Mutating an antibody Fv against a DUF2442 domain-containing protein

The target is a DUF2442 domain-containing protein from Phaeodactylibacter sp.: MGIPLFLKIASIESIEGYTVRLKFNNGEVRAVDFQQFFSRERKYERTLLEDFEKFSQMEVVNGTLTWLCLGITIKDDQGREGFYAFNIDPRKLYDFGAPGEEVG

The starting Fv, with VH and VL each numbered sequentially: VH: QVQLVQSGAEVKKPGASVKVSCKASGYTFTDASMSWVRQAPGQGLEWMGVILPNGERRYAQKLQGRVTMTTDTSTSTAYMELRSLRSDDTAVYYCARWPGNKNRVWGQGTTVTVSS VL: DIQMTQSPSSLSASVGDRVTITCRASEDIKLTLSWYQQKPGKAPKLLIYAASYLHTGVPSRFSGSGSGTDFTLTISSLQPEDFATYYCQQSYRGYTFGQGTKLEIK

Modelled complex:
């Protein structure tokens, strides 16, 4: 299967502690160890490393790995607020992850 | 396709315990949290508790001390035990998997009737 | 535990009506809000996740909005199959539900 123009996460295959197996829209599975991928110097990544309940609430939203419980509120120039959830570029997860067997 | 199959209906007397099973198929048991939800006749949905992928548990405050949720990963089965049953524990009990859009699946429900 | 309060508790409406149901969380839950539809004798069916995203196969007449503590489910033109009970559910901490909104034929 060729690499699609926009790499997307299709599904979360498993969560084993901070190691997550992700299936991408090209059919490949990658295992990501978030204890290695995240940095405690970055606020949201530290929060997730310190709170497994929040970490385990990851979801696939629009092909990205997203934590709906974390993010920023930005006001536009008319005072309207929008909430932007913390998410991770699928390409970064794919490139960092180790090849893994499909889980099921 | 993901499926959750629950154990059959139970009739219990007040003071007894009930243990409902929920067998998962079609996916890895550790890929999402498993929640238990109940619904009394004519009433709304009541969240009972959750087992996180790492085995940690969180129970609803109203059920602390009466409920135990466990898993057996070798059989891909989750269990919910409710002790010291009362008549207002009569309900349909569901297991469900959250989060993740692929994993928002409910079991078929298990009717538990508690009558004196 | 986070309390979820729906309004109204019940609603009578006619086919073709626009219906709005609200849900308020007792604390800021960000976007961790889902909407479910339930018909008698059946398990709940997911309609909306992440406050505003339609689940696969859900008709476009359903929409959701909000973040933080205030959320809304809207049905733009009510159909006969939409008469059901609707629940909001938070997943910020635990997975508590609103008390439900029963949508009935006027």
């Amino acid at each position: 299967m060729g690499i699609p123009l926009f790499l997307k996460i299709a599904s979360i295959e498993s969560i084993e502690g901070y190691t997550v197996r992700l299936k991408f829209n090209n059919g490949e599975v990658r295992a990501v160890d978030f204890q290695q991928f995240f940095s405690r110097e970055r606020k949201y990544e530290r929060t997730l490393l310190e709170d497994f309940e929040k970490f385990s609430q990851m979801e696939v939203v629009n092909g990205t790995l997203t934590w709906l419980c974390l993010g920023i509120t930005i006001k536009d120039d008319q005072g309207r607020e929008g909430f932007y959830a913390f998410n991770i570029d699928p390409r970064k997860l794919y490139d960092f992850g180790a090849p893994g067997e499909e889980v099921g | 396709q993901v499926q959750l199959v629950q154990s059959g209906a139970e009739v219990k007397k007040p003071g007894a315990s009930v243990k409902v099973s929920c067998k998962a198929s079609g996916y890895t048991f550790t890929d999402a949290s498993m929640s238990w939800v109940r619904q009394a006749p004519g009433q709304g949905l009541e969240w009972m508790g959750v087992i996180l992928p790492n085995g940690e548990r969180r129970y609803a405050q109203k059920l602390q001390g009466r409920v135990t949720m466990t898993t057996d990963t070798s059989t891909s089965t989750a269990y919910m035990e409710l002790r010291s049953l009362r008549s207002d524990d009569t309900a349909v009990y569901y297991c469900a998997r959250w989060p993740g859009n692929k994993n928002r699946v409910w079991g078929q429900g298990t009717t538990v009737t508690v009558s004196s | 535990d986070i309390q979820m309060t729906q309004s109204p508790s019940s609603l009578s409406a006619s086919v073709g009506d626009r219906v709005t149901i609200t849900c308020r969380a007792s604390e800021d839950i960000k976007l961790t809000l889902s909407w479910y539809q339930q018909k008698p004798g059946k398990a709940p069916k997911l309609l909306i996740y992440a406050a505003s995203y339609l689940h696969t196969g859900v008709p476009s007449r359903f929409s959701g909005s909000g973040s933080g503590t205030d959320f809304t489910l809207t049905i733009s033109s009510l159909q006969p199959e939409d008469f059901a009970t609707y629940y909001c559910q938070q997943s910020y901490r635990g997975y508590t539900f609103g008390q439900g909104t029963k949508l009935e034929i006027k």

Every structure here is predicted, and every binding outcome is computed from those structures rather than measured.

1. How does predicted affinity change with VH S33A/G100T? It falls, so the starting design remains the parent, the best design so far. In CDR-H1, S33 grazes target S56, and alanine loses that touch. In CDR-H3, threonine trades glycine's faint contact with target M58 and E59 for an equally faint one with I12. VH P99 also leaves target Q57, and VH R104 loses its salt bridge to target E59. A branched residue in place of glycine may reshape the loop, though either mutation could be responsible.

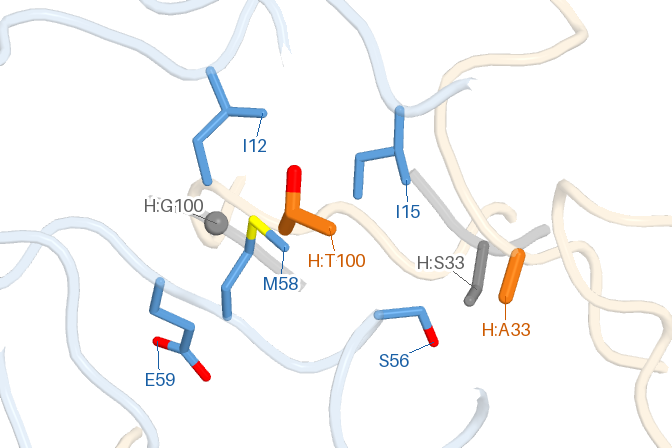
VH G100T and S33A near target I12, I15, S56, M58 and E59, with old side chains gray, new ones orange and target residues blue. Here and below, any dashes link polar atoms that lie close in one sampled model; the text goes by what most predictions agree on, which may be fewer bonds.

2. Is VH D31N expected to increase affinity for the target? Yes, an increase is expected, and this candidate becomes the parent. The CDR-H1 aspartate only skims the target strand from I12 to I15. Asparagine hydrogen-bonds to the backbone of target E13 and rests against S14, although VH P99 loses contact with target Q57. The likely benefit is that an amide can donate a hydrogen bond and carries no negative charge to repel the strand's glutamates.

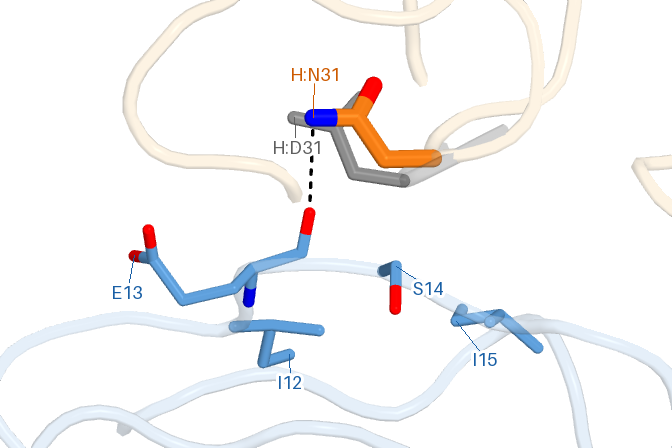
VH D31N beside target I12, E13, S14 and I15.

3. Is VH N54I with VL G94R a predicted improvement over the parent? No, it is a large step backward. Isoleucine in CDR-H2 lies against target F52 just as asparagine does, and arginine in CDR-L3 only brushes target E53, as glycine does. The contacts do not explain the drop. Asparagine and glycine both tolerate unusual backbone angles, so either replacement might strain its loop.

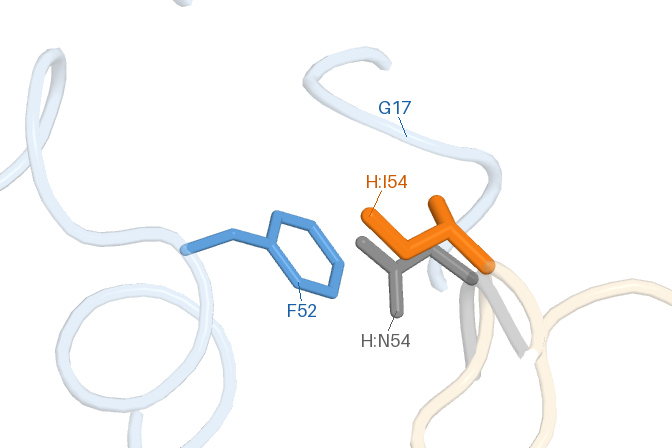
VH N54I with target G17 and F52.

4. Predicted gain, loss or no change from VH N101S with VL Y53I? Essentially no change, and the parent stays. VH N101 has no lasting contact with the target, and serine adds only a faint one with target E59. In CDR-L2, Y53 leans on target V61, which isoleucine scarcely reaches. That tyrosine contact seems to contribute little.

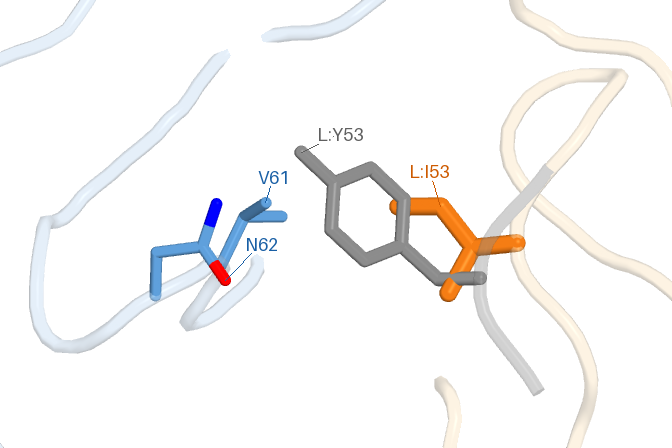
VL Y53I with target V61 and N62.

5. What happens to predicted affinity with VH R58K and VL Y53I? It holds steady, and neither mutation is kept. In CDR-H2, R58 both lies against target E53 and forms a salt bridge with it, while lysine keeps just the bridge. This time VL I53 loses target V61 altogether. Either positive side chain appears able to serve target E53, and the VL tyrosine again looks dispensable.

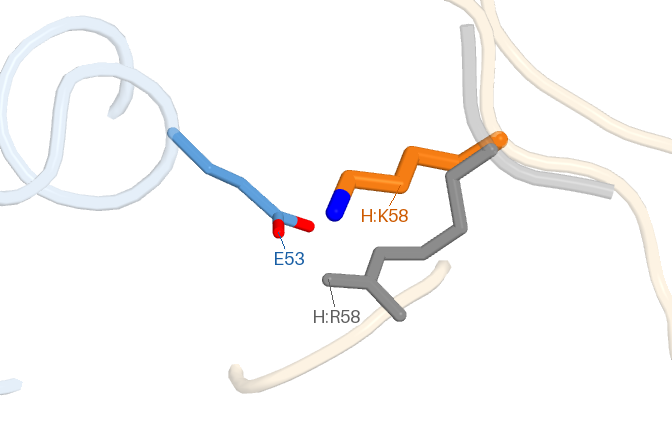
VH R58K with target E53.

6. Should VH N31Y with VL L31Y/S91A be expected to raise affinity? No, a large decrease is expected. VH Y31 keeps contact with target S14 but gives up the hydrogen bond to the E13 backbone, bonding to E16 instead. VL Y31, in CDR-L1, still sits against target L68 and F83 but loses leucine's backbone-to-backbone hydrogen bond with L68. VL A91 retains its backbone bond to target Q57. The bulky rings may keep the loops from meeting the target's main chain, but their effects cannot be separated.

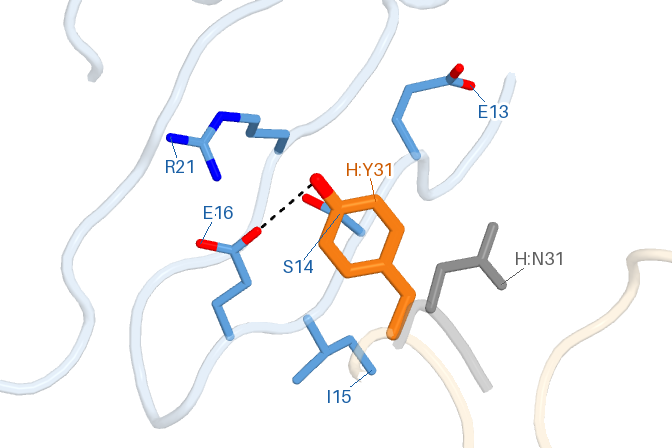
VH N31Y with target E13, S14, I15, E16 and R21.

7. Does VH N54S/G100A with VL G94N improve on the parent's predicted binding? No, it falls far behind. In the parent, VH N54 rests on target F52, while VH G100 and VL G94 lightly touch target E59 and E53, respectively. The candidate cannot be placed reliably on the target, so its contacts are unknown. Losing two loop glycines could matter, as could the change at VH 54.

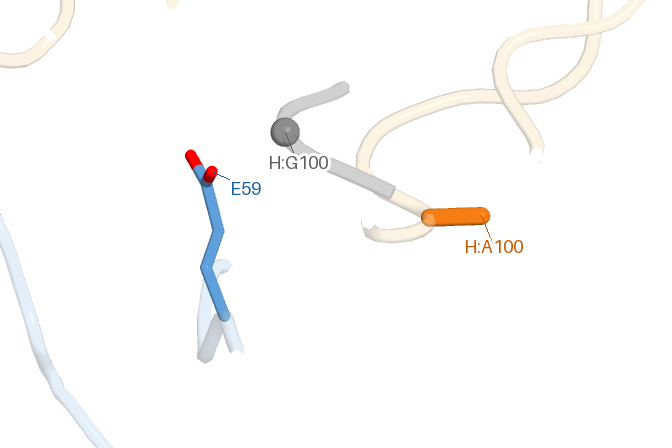
VH G100A near target E59, with the variant laid onto the earlier design's pose.

8. Is the prediction a gain, a loss or no change for VH N31D/W98Y with VL T32L? A large loss. Restoring aspartate at VH 31 removes the hydrogen bond to target E13, and VH 98 makes no lasting target contact as either aromatic. In CDR-L1, T32 meets target L68 and C69, whereas leucine meets only C69. Next door, VL L31 loses its backbone bond to target L68, while VH P53 and R58 lose packing against target F52 and E53. The reversal undoes a known predicted gain, and the larger VL side chain may add crowding.

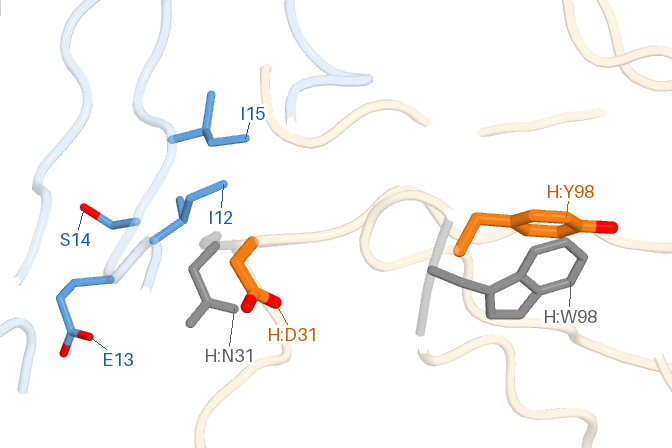
VH N31D and W98Y with target I12, E13, S14 and I15.

9. How does predicted affinity respond to VH N54Y with VL K30I/A50V? It falls sharply. In the parent, VH N54 contacts target F52, VL K30 lies against target C69 and F83, and VL A50 meets target L68. All three replacements are more hydrophobic, yet the candidate has no trustworthy modelled position on the target. Nothing shows which mutation is responsible.

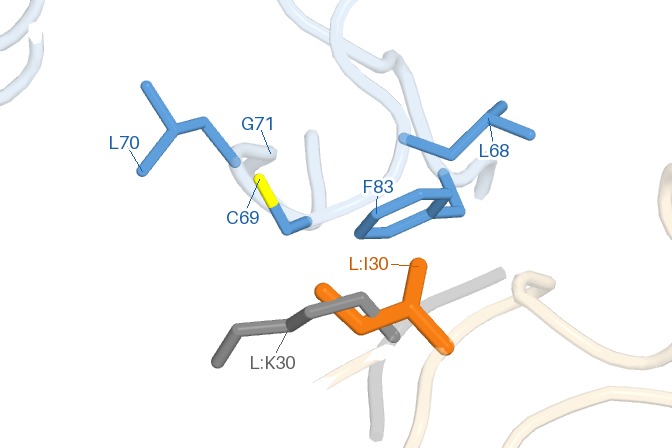
VL K30I with target L68, C69, L70, G71 and F83.

10. Is higher affinity expected from VL Y49L/A50G? Yes, and both mutations pass into the new parent. The framework residue Y49 only skirts target E59, V60 and V61, whereas leucine settles against E59. At the start of CDR-L2, glycine loosens alanine's contact with target L68. Trimming these side chains may let VL fit the target strand more comfortably, though neither mutation is tested alone.

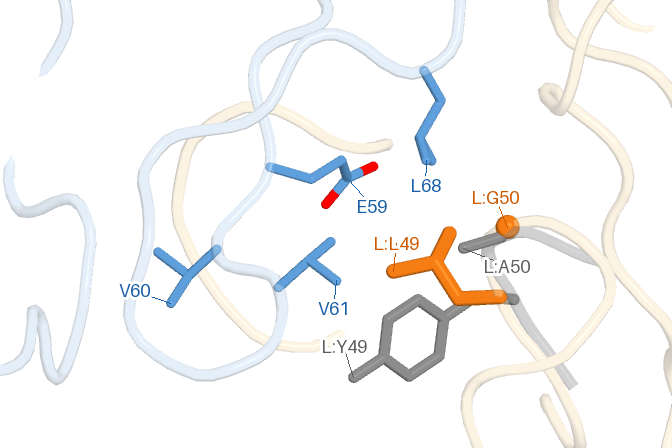
VL Y49L and A50G with target E59, V60, V61 and L68.

11. Is the VH T28L/P53A variant predicted to bind better than the parent? No, it is on par and is set aside. In CDR-H1, T28 touches the target's last residue, G104, and hydrogen-bonds to its backbone. Leucine has no hydroxyl and keeps only a trace of contact. In CDR-H2, alanine retains proline's contact with target F52 but not S56. The lost contacts appear to be minor, plausibly so for a chain end that may be mobile.

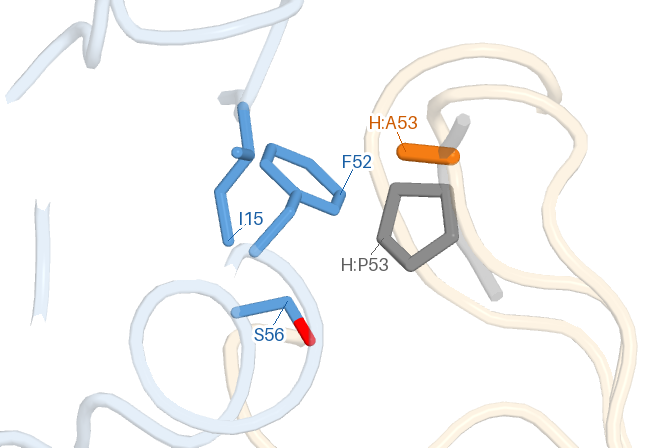
VH P53A with target I15, F52 and S56.

12. Gain, loss or no change in predicted affinity from VH T28K? No real change, so threonine stays. Lysine gives up the bond to target G104 and just grazes V103. Meanwhile VH T30 gains a backbone-to-backbone hydrogen bond with target I15, and VH N31 recovers contacts with target E13 and S14 that have faded in the current parent. These shifts may offset one another, or VH 28 may simply matter little.

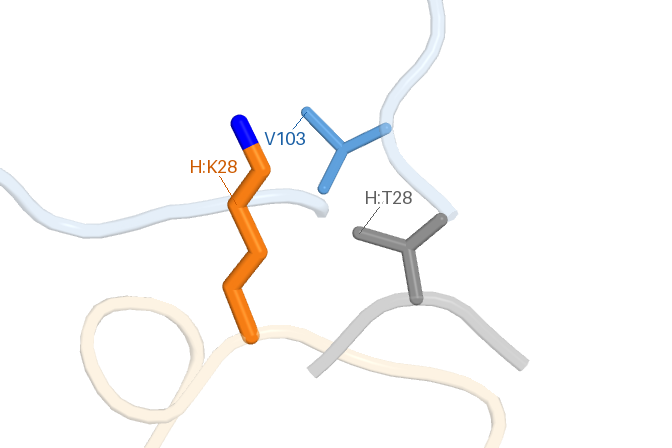
VH T28K near target V103, with the old binder laid onto the new pose.

13. Which way does predicted affinity move with VH S33T/N54Y? It falls. Threonine adds a slight touch of target F52 to serine's slight touch of S56, and tyrosine extends beyond target F52 to G17 and Y18. VH P99 gains contact with target S56 and Q57, and VH K102 with target E13, while VH P53 loses target S56. The broader contact does not explain the result, and it shows that touching more of the target need not help.

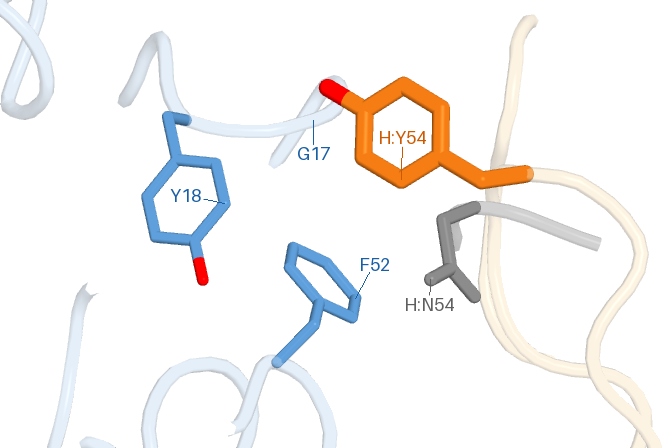
VH N54Y with target G17, Y18 and F52, with the old binder laid onto the new pose.

14. Is VH T30M/N31S expected to strengthen binding? Yes, stronger binding is expected, and this candidate becomes the parent. Methionine replaces threonine's marginal contacts with target E13 and V103 with a marginal one at I15. N31 only brushes target I15 and E16 in the outgoing parent, but serine nestles against S14 and forms a backbone-to-backbone hydrogen bond with I15. VL L49 also picks up target L68. A smaller residue at VH 31 may let CDR-H1 pair with the target strand, although methionine's share is unknown.

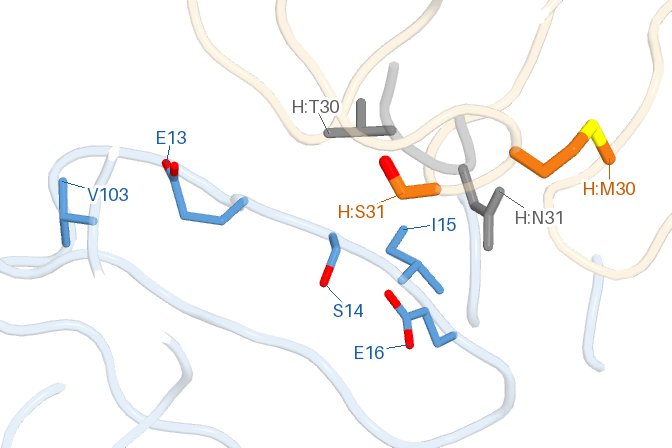
VH N31S and T30M with target E13, S14, I15, E16 and V103.

15. Is VL K30F an improvement in predicted binding? No, it is a major step backward. Phenylalanine lies against target C69 and F83, the same partners as lysine, so the contacts do not account for the drop. As the only mutation, however, it is clearly the cause. Lysine's flexibility or its positive charge may suit this site, which would also fit the poor showing of the candidate carrying VL K30I.

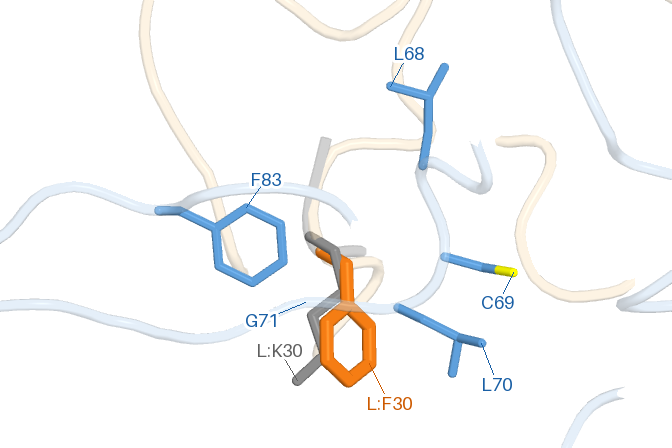
VL K30F with target L68, C69, L70, G71 and F83.

16. Does VH R104D with VL G50A bring a predicted gain, a loss or no change? A large loss. At the end of CDR-H3, R104 forms a salt bridge with target E59, which aspartate cannot do. VL A50 regains firm contact with target L68, but VL L49 loses target E59 and L68, and VL Y53 loses target N62. The restored methyl group may push its neighbors away just as the salt bridge disappears, though neither effect is isolated.

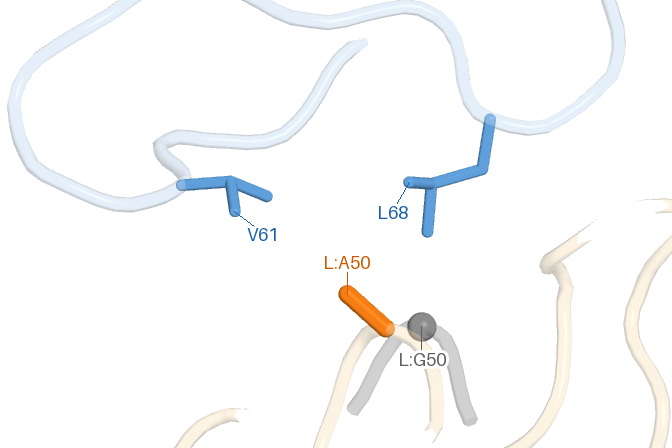
VL G50A with target V61 and L68.

17. What is the effect of VH P53I/R58N/G100L on predicted affinity? It falls steeply. Isoleucine keeps proline's contacts with target I15 and F52, while asparagine reduces the salt bridge with target E53 to a hydrogen bond. Leucine reaches target I12 and I15, where glycine only hovers near M58 and E59, and VH S31 loses its backbone bond to target I15. Both the missing charge and new bulk beside the strand are plausible causes.

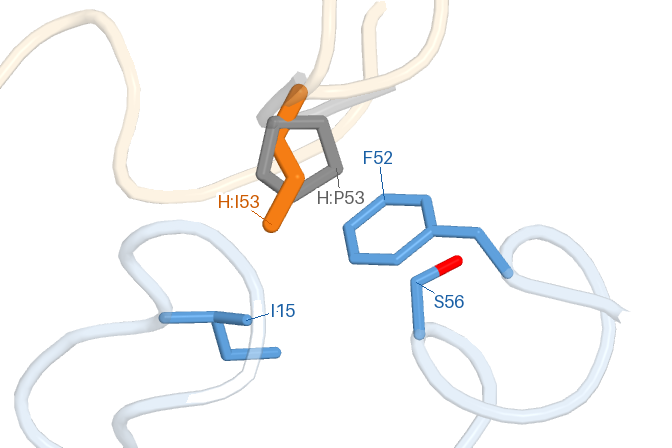
VH P53I with target I15, F52 and S56.

18. Is VH M30T/R104D with VL L49Y expected to increase affinity? Yes, an increase is expected, and all three mutations are kept. VH T30 forms a backbone-to-backbone bond with target I15, which methionine only grazes, while VH S31 loses that bond and its contact with target S14. VL Y49 keeps leucine's contact with target E59 but not L68. VH D104 again loses the salt bridge to target E59, but this time VH K102 takes it over. VH N101 gains contact with target L68 and VH R58 with target E53, while VH P53 leaves target F52. The substitute bridge and the retained VL G50 may explain why R104D fares differently here than in candidate 16.

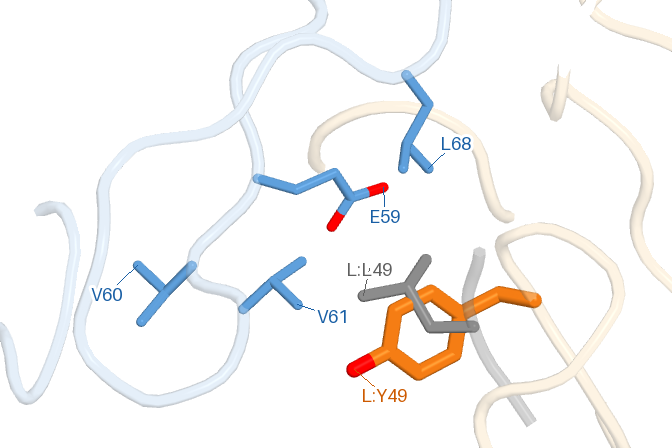
VL L49Y with target E59, V60, V61 and L68.

Candidate 18 is the best design overall, with a confidently modelled interface and predicted binding far better than that of the start. After the reversals, it differs only by VH D31S/R104D and VL A50G.

Its sequence is: VH: QVQLVQSGAEVKKPGASVKVSCKASGYTFTSASMSWVRQAPGQGLEWMGVILPNGERRYAQKLQGRVTMTTDTSTSTAYMELRSLRSDDTAVYYCARWPGNKNDVWGQGTTVTVSS VL: DIQMTQSPSSLSASVGDRVTITCRASEDIKLTLSWYQQKPGKAPKLLIYGASYLHTGVPSRFSGSGSGTDFTLTISSLQPEDFATYYCQQSYRGYTFGQGTKLEIK

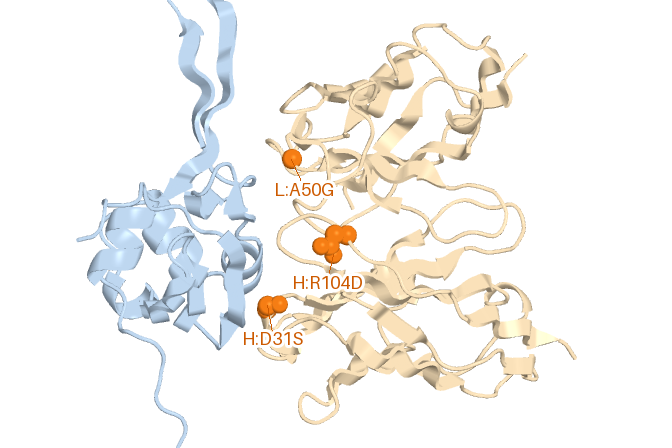
The whole final complex, with the target pale blue, the binder pale orange and side chains that differ from the start as orange spheres.

The predictions favor a binder that meets this target's backbone in two places. CDR-H1 bonds to the strand at target I15, helped by a small, neutral polar residue at VH 31, where serine and asparagine fare better than aspartate or tyrosine. CDR-L1 bonds to target L68 through VL L31, and together with VL K30 and T32 it covers target L68, C69 and F83. Beside this patch, glycine is favored at VL 50.

The target's glutamates favor positive partners: arginine or lysine at VH 58 for target E53, and a basic CDR-H3 residue, VH K102 in the final design, for target E59. VH L52 and N54 cover target F52, while VL S91 and Y95 hydrogen-bond to target Q57. VH 28 and VL 53 appear tolerant of substitution.

The clearest things to avoid are phenylalanine at VL 30 and aspartate at VH 31, each tested in a single-mutation comparison. Every candidate replacing VH S33, N54 or G100, or VL G94, also loses predicted affinity, though always with several mutations at once. Overall, the predictions favor compact loop residues, backbone hydrogen bonds and paired charges over added hydrophobic bulk.